The target was a DUF4160 domain-containing protein from Longimicrobium sp.

Target sequence: MPTVLRVADFAFSFYSNEHEPAHVHATNGDGTAVIEIQTGRIMQELGQIRKKDVRRAVVLVAEHKDQLQSAWTDFAFRRGARK

Starting nanobody, numbered sequentially along the chain: QVQLQESGGGLVQAGGSLRLSCAASERSSSISGRGWFRQGPGKEREFAAAISWSGGSRYYADSVKGRFTISRDNDKNTVYLQMNSLKPDDTAVYYCAALDLGKRSTSDDFSDGFYWGQGTQVTVSS

In silico complex, binder last:
Amino acid sequence: MPTVLRVADFAFSFYSNEHEPAHVHATNGDGTAVIEIQTGRIMQELGQIRKKDVRRAVVLVAEHKDQLQSAWTDFAFRRGARK
Amino acid sequence: QVQLQESGGGLVQAGGSLRLSCAASERSSSISGRGWFRQGPGKEREFAAAISWSGGSRYYADSVKGRFTISRDNDKNTVYLQMNSLKPDDTAVYYCAALDLGKRSTSDDFSDGFYWGQGTQVTVSS
Repeated sequence: MPTVLRVADFAFSFYSNEHEPAHVHATNGDGTAVIEIQTGRIMQELGQIRKKDVRRAVVLVAEHKDQLQSAWTDFAFRRGARK
Repeated sequence: QVQLQESGGGLVQAGGSLRLSCAASERSSSISGRGWFRQGPGKEREFAAAISWSGGSRYYADSVKGRFTISRDNDKNTVYLQMNSLKPDDTAVYYCAALDLGKRSTSDDFSDGFYWGQGTQVTVSS
């Protein structure tokens, strides 16, 4: 999926997961934290991402929440049409 | 539950204009965006336009960009689609939709994250 935000060493992107609330994948060199955009809840940790980096990703999601919610809106509307 | 009511559809000649409206029954803080889809004869449903709740960002399909304008009236809890320079290819049932950030799907269909209107027919004659 294309990157919707790059901040620090993270790339933030969306994936198709129709069974989950709106979320973003924050990926660095070690792995990925999957974070619910509205609440900042950690939904999943993938690979070898360090706990300090997961905490940093949660903070970045909160700081960029409006941008991520708008990007999710665009993503979701385009995906809804394909189904 | 949010209920959506479309209005403003009808028959119009090519080159003409229509304004669609979509009123929502209530506000919800989990609604991140409102927008429009359309489904033409024999075609799959396609995205037309959306407006995000936060910041008011507007998004358009390439096929309508420059001709359609989405806007909102927060006091009336209503979203509008101004459709100018209409072409026969714009003939479709137009559906409004509201995206709920917290809504969970019980199916494989991504559209389960939306509340949907009943649809309004727009017919553009040549």

All structures and binding outcomes described here were computed by prediction, not measured.

The first candidate changed D to G at position 108 and D to Y at position 109, both in CDR3, and looked like an improvement in predicted binding. D108 had sat near the like charge of target E18, whereas glycine only grazed E18 and H19. Y109 kept the contact with target K83. Relief of repulsion may have helped, although neither change was tested alone. This candidate became the template.

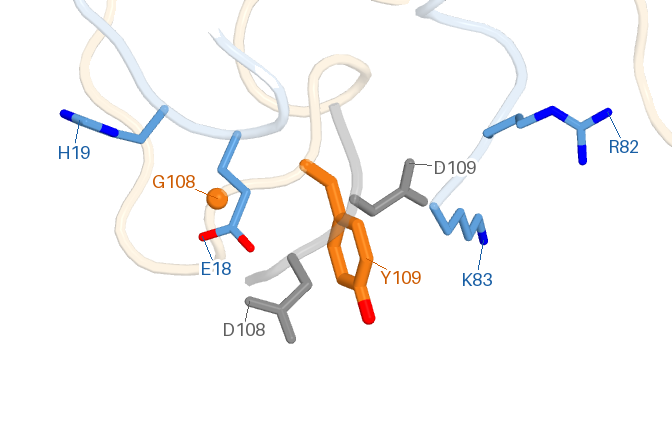
D to G at position 108 and D to Y at position 109 near target E18, H19, R82 and K83, with old side chains gray, new ones orange and target residues blue. Only one of the repeated predictions is pictured each time, with dashes for its possible hydrogen bonds; the text counts only contacts that most of the models share.

For A to N at position 97, at the base of CDR3, the prediction was sharply reduced binding. A97 had lightly touched target F77, and the candidate could not be placed reliably. A larger, polar group may have fitted poorly beside that ring.

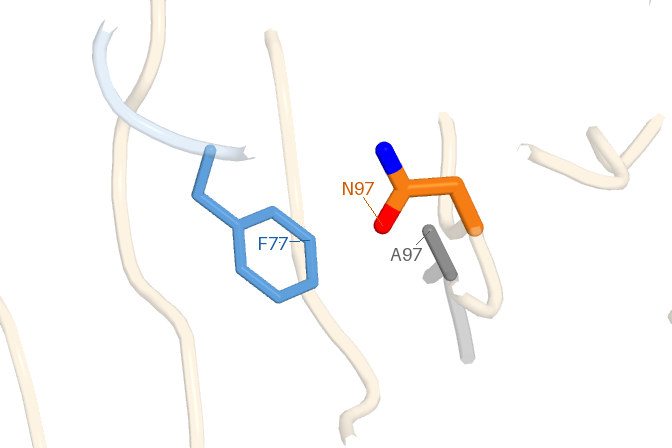
A to N at position 97, beside target F77.

The next candidate changed CDR3 from R to W at position 104, S to N at 105, G to Y at 108 and F to L at 110. Predicted binding was greatly diminished, with no dependable complex. In the template, R104 and S105 lay against target P21 and E20, respectively, and F110 against N17, W72, F75, A76 and R79. Losing that broad aromatic contact was one possible cause.

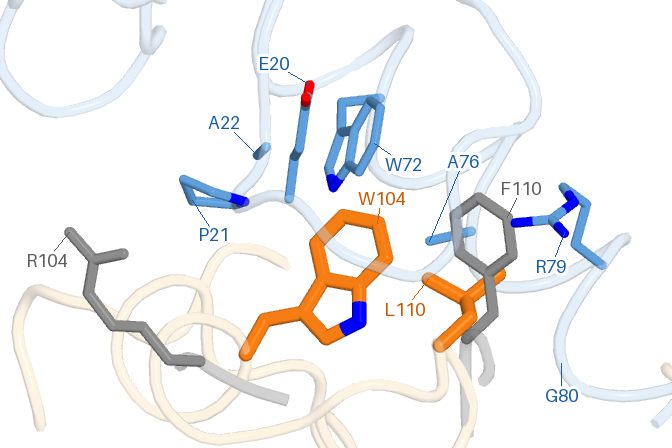
F to L at position 110 and R to W at position 104, with target E20, P21, W72, A76 and R79.

The outcome of R to K at position 104 was no real difference in predicted binding. Lysine preserved the contact with target P21, and removing arginine's close approach to the like-charged target R41 brought no evident benefit. The template was retained.

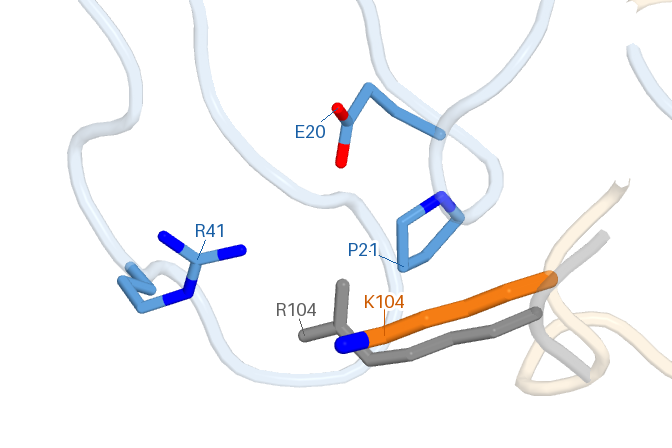
R to K at position 104, near target E20, P21 and R41.

With G to Y at position 33 in CDR1, the binder was predicted to be far looser than the template. G33 had skimmed target T73 and F77, probably leaving no room for a ring, and no reliable binding mode emerged.

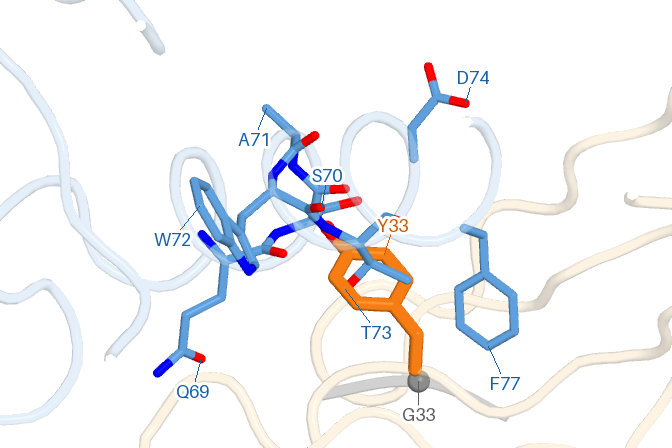
G to Y at position 33, overlaid on the template's pose near target T73 and F77.

When G to L at position 55 was applied in CDR2, predicted binding went up. Glycine had made no consistent contact, while leucine rested against target D66 and S70, plausibly covering more of the helix. Binder S57 gained a hydrogen bond to S70, and binder S54 lost one to D66. This became the template.

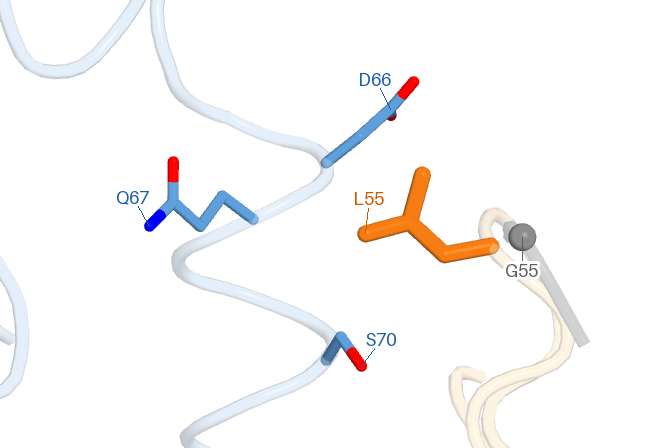
G to L at position 55, with target D66, Q67 and S70.

Combining S to Q at position 32 with L to S at position 99 looked like a large step backward in the model, which found no credible complex. S32 had hydrogen-bonded to target T73, and L99 had covered T73, A76 and F77. Serine would offer that largely nonpolar patch little, though the two effects were not separated.

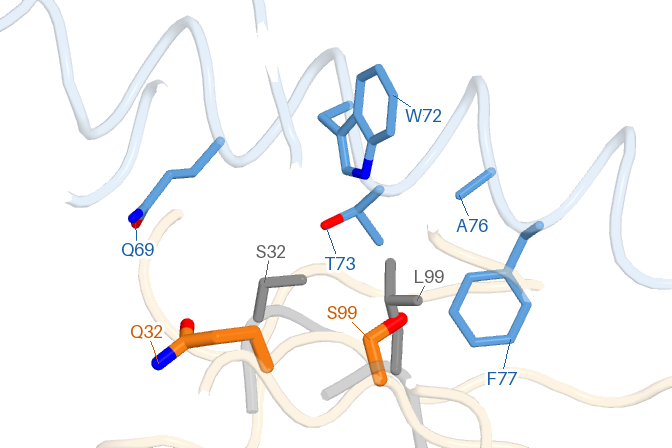
L to S at position 99 and S to Q at position 32, overlaid on the template's pose near target T73, A76 and F77.

For S to M at position 32, L to S at 55, Y to I at 59 and F to P at 114, the prediction was much weaker binding. No trustworthy pose remained. The replaced residues had met target T73, D66 and S70, S70 and D74, and A76, F77 and G80, respectively. Contacts all along the helix were thus altered, and no single change could be blamed.

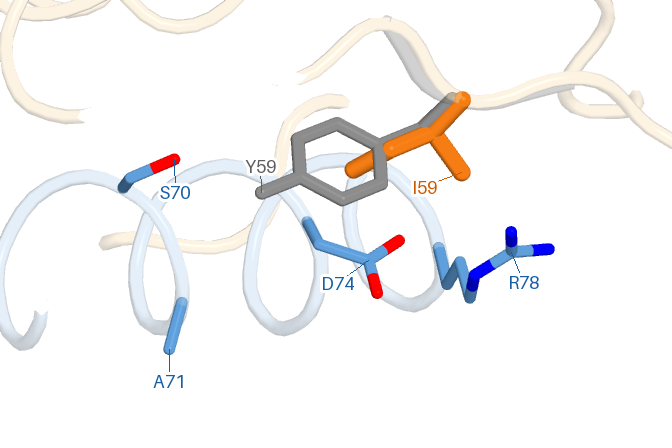
Y to I at position 59, overlaid on the template's pose near target S70 and D74.

Another candidate changed R to M at position 34, L to F at 101, G to S at 102 and G to L at 113. Predicted binding was enhanced. Where L101 had met target Q38 and Q69, F101 lay against A22 and paired with its backbone. L113 brushed target E18 and W72, and binder F110 gained contact with S16. M34, like the arginine, only grazed target F77, and S102 had no steady partner. Credit could not be divided, and all four changes entered the template.

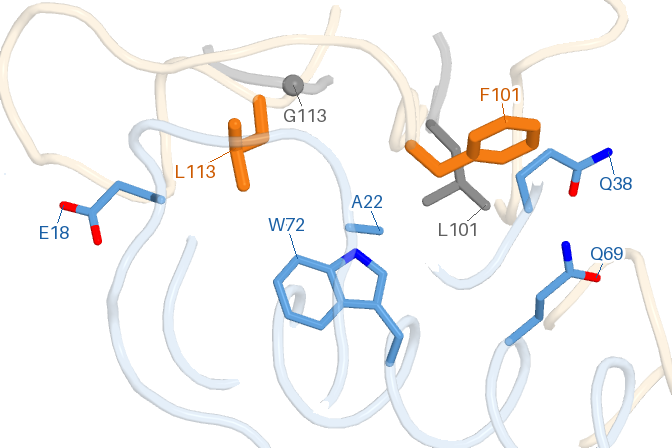
L to F at position 101 and G to L at position 113, with target E18, A22, Q38, Q69 and W72.

The outcome of I to D at position 51 in CDR2 was a predicted loss of binding. Only a faint contact with target T73 disappeared, which hardly explained the result. A charge here may have disturbed the nanobody's own core.

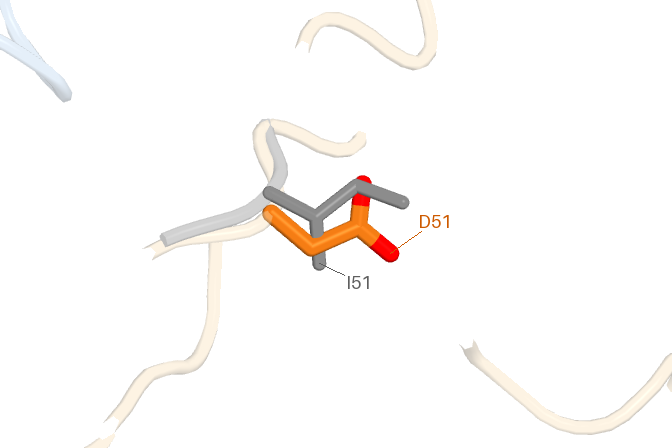
I to D at position 51, with no target residue close enough to draw.

With S to G at position 32, G to P at 108, L to D at 113 and F to E at 114, the modelled binder was far looser and could not be positioned with confidence. S32 had bonded to target T73, and G108 had grazed E18 and H19. The new acids replaced nonpolar residues near target E18 and W72 (position 113) and A76, F77 and G80 (position 114), where negative charge was plausibly unwelcome.

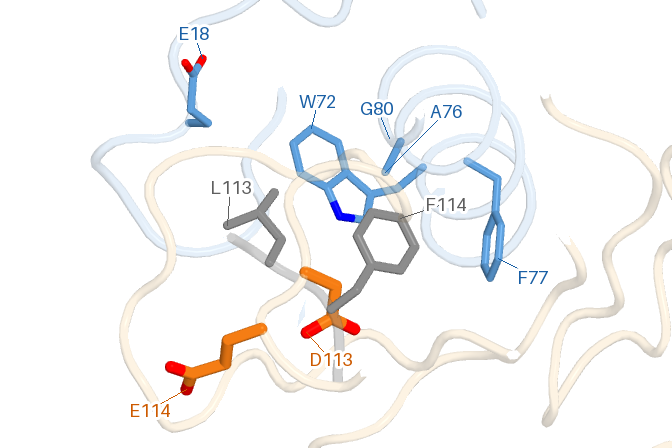
F to E at position 114 and L to D at position 113, overlaid on the template's pose near target E18, W72, A76 and F77.

When G to W at position 35, I to L at 51, Y to W at 109 and F to I at 114 were applied, predicted binding fell steeply and the pose became uncertain. I51 had been close to target T73 and Y109 to K83, while G35 and F114 both bordered F77. Crowding by W35 or loss of the F114 ring could have contributed.

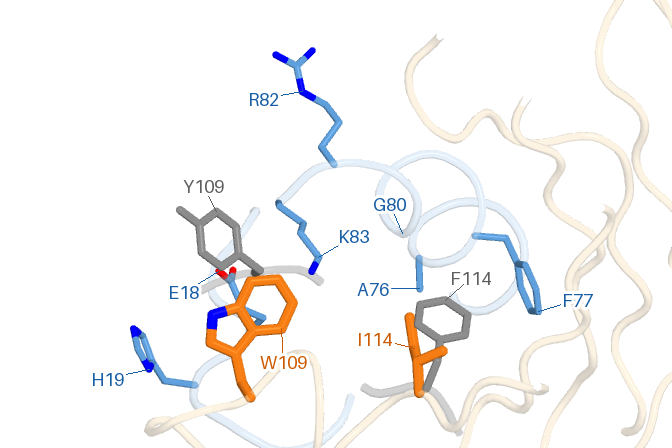
Y to W at position 109 and F to I at position 114, overlaid on the template's pose near target A76, F77, R82 and K83.

On its own, S to G at position 32 looked like an improvement in the prediction. A backbone hydrogen bond to target T73 gave way to a light touch, while binder Y109 gained a bond to the backbone of K83. The local contacts did not explain the gain, but this change alone evidently had not caused the earlier setback that included it. The candidate became the template.

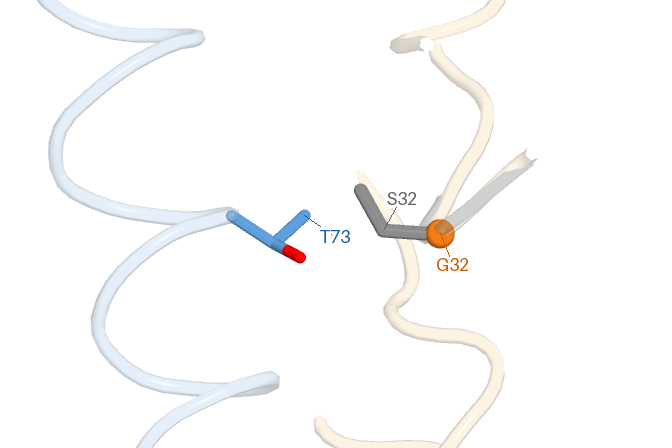
S to G at position 32, beside target T73.

For S to H at position 52 in CDR2, the prediction was strongly reduced binding. Serine had hydrogen-bonded to target S70 and nestled against T73, whereas histidine contacted Q69 and S70 without that bond. Binder S54 lost its backbone partners at target D66 and S70, despite added contacts from binder Y59. The larger residue probably pushed the loop off the helix.

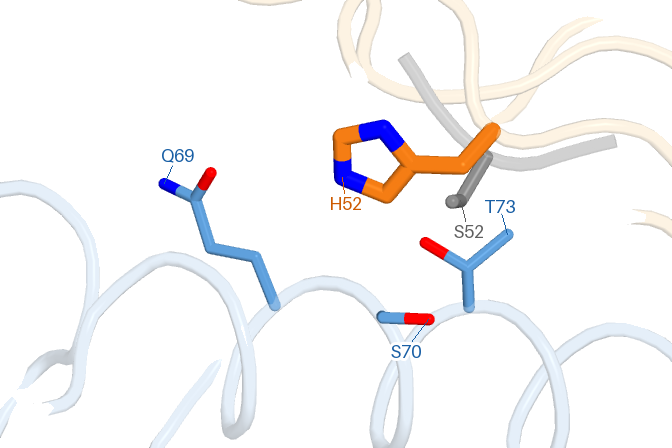
S to H at position 52, with target Q69, S70 and T73.

A further candidate restored the starting residue with Y to D at position 109. Predicted binding was essentially unaffected, and the template stayed. Contacts with target R82 and K83 were exchanged for a backbone hydrogen bond to E18. This suggested that the first candidate's gain owed more to position 108, although the background had since changed.

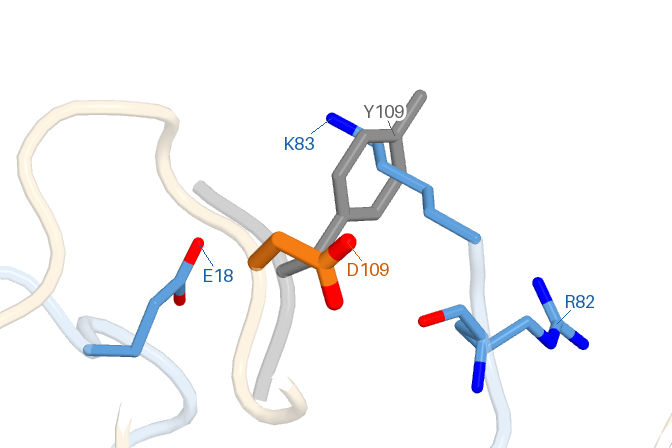
Y to D at position 109, with target E18, R82 and K83.

The outcome of S to R at position 52 with F to P at position 101 was a large predicted loss of binding. R52 mirrored histidine, lacking the bond to target S70 while binder S54 again lost its hold on D66 and S70. P101 kept the backbone pairing with target A22 and contact with W72, but no longer reached Q38 or Q69. Bulk at position 52 may have sufficed to explain the loss.

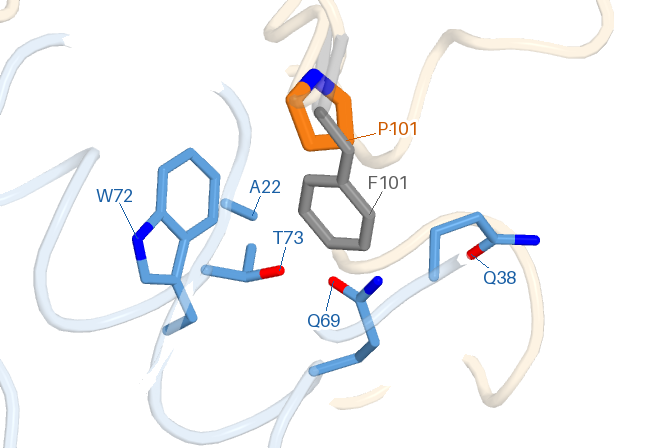
F to P at position 101, with target A22, Q38, Q69 and W72.

With G to H at position 33, the binder was predicted to be far looser than the template. As with tyrosine, no reliable complex formed, consistent with a tight space against target T73 and F77.

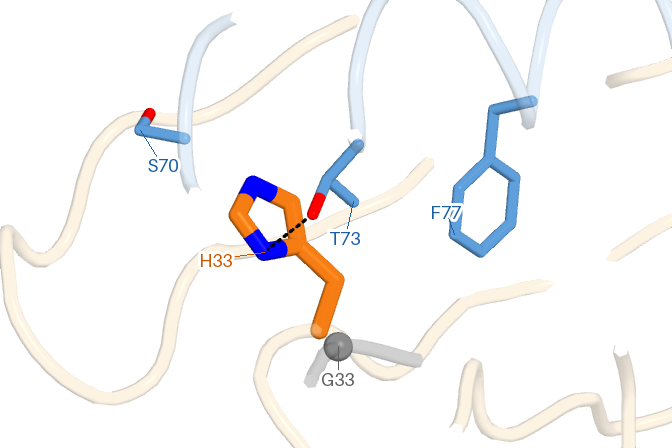
G to H at position 33, near target S70, T73 and F77.

The best design was the template carrying G32, M34, L55, F101, S102, G108, Y109 and L113. It had a confidently modelled interface and was predicted to bind far better than the starting nanobody.

Final sequence: QVQLQESGGGLVQAGGSLRLSCAASERSSSIGGMGWFRQGPGKEREFAAAISWSLGSRYYADSVKGRFTISRDNDKNTVYLQMNSLKPDDTAVYYCAALDFSKRSTSGYFSDLFYWGQGTQVTVSS

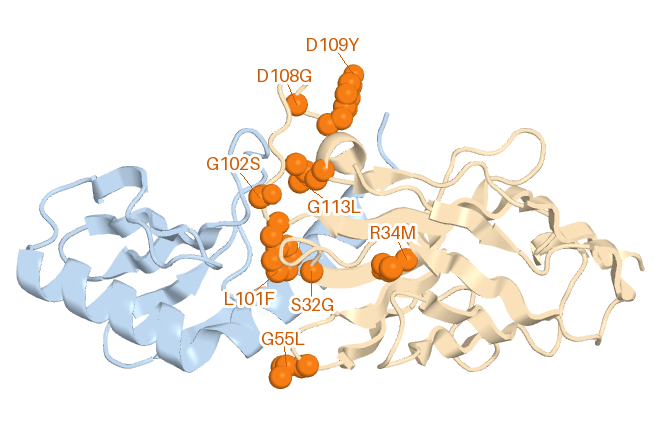
The final complex, with the target pale blue, the binder pale orange and side chains that differ from the start as orange spheres.

Overall, the predictions favored a binder that covered the target helix from D66 to G80 and the loop from E18 to A22. Aromatic or nonpolar binder residues F37, F47, A50, L99 and F114 surrounded target F77, while F101 and F110 met W72, although none was shown to be essential by a single change. Small, hydrogen-bonding S52 and S54, together with Y59, engaged target S70, and leucine was preferred to glycine at binder position 55. Binder F101 and S105 paired with the backbone of target A22 and E18.

The predictions also favored glycine at binder positions 32 and 33 and, less certainly, no acid at 108 near target E18. Position 104 accepted R or K, and 109 accepted Y or D. They argued against rings at position 33, bulky residues at 52, asparagine at 97 and aspartate at 51.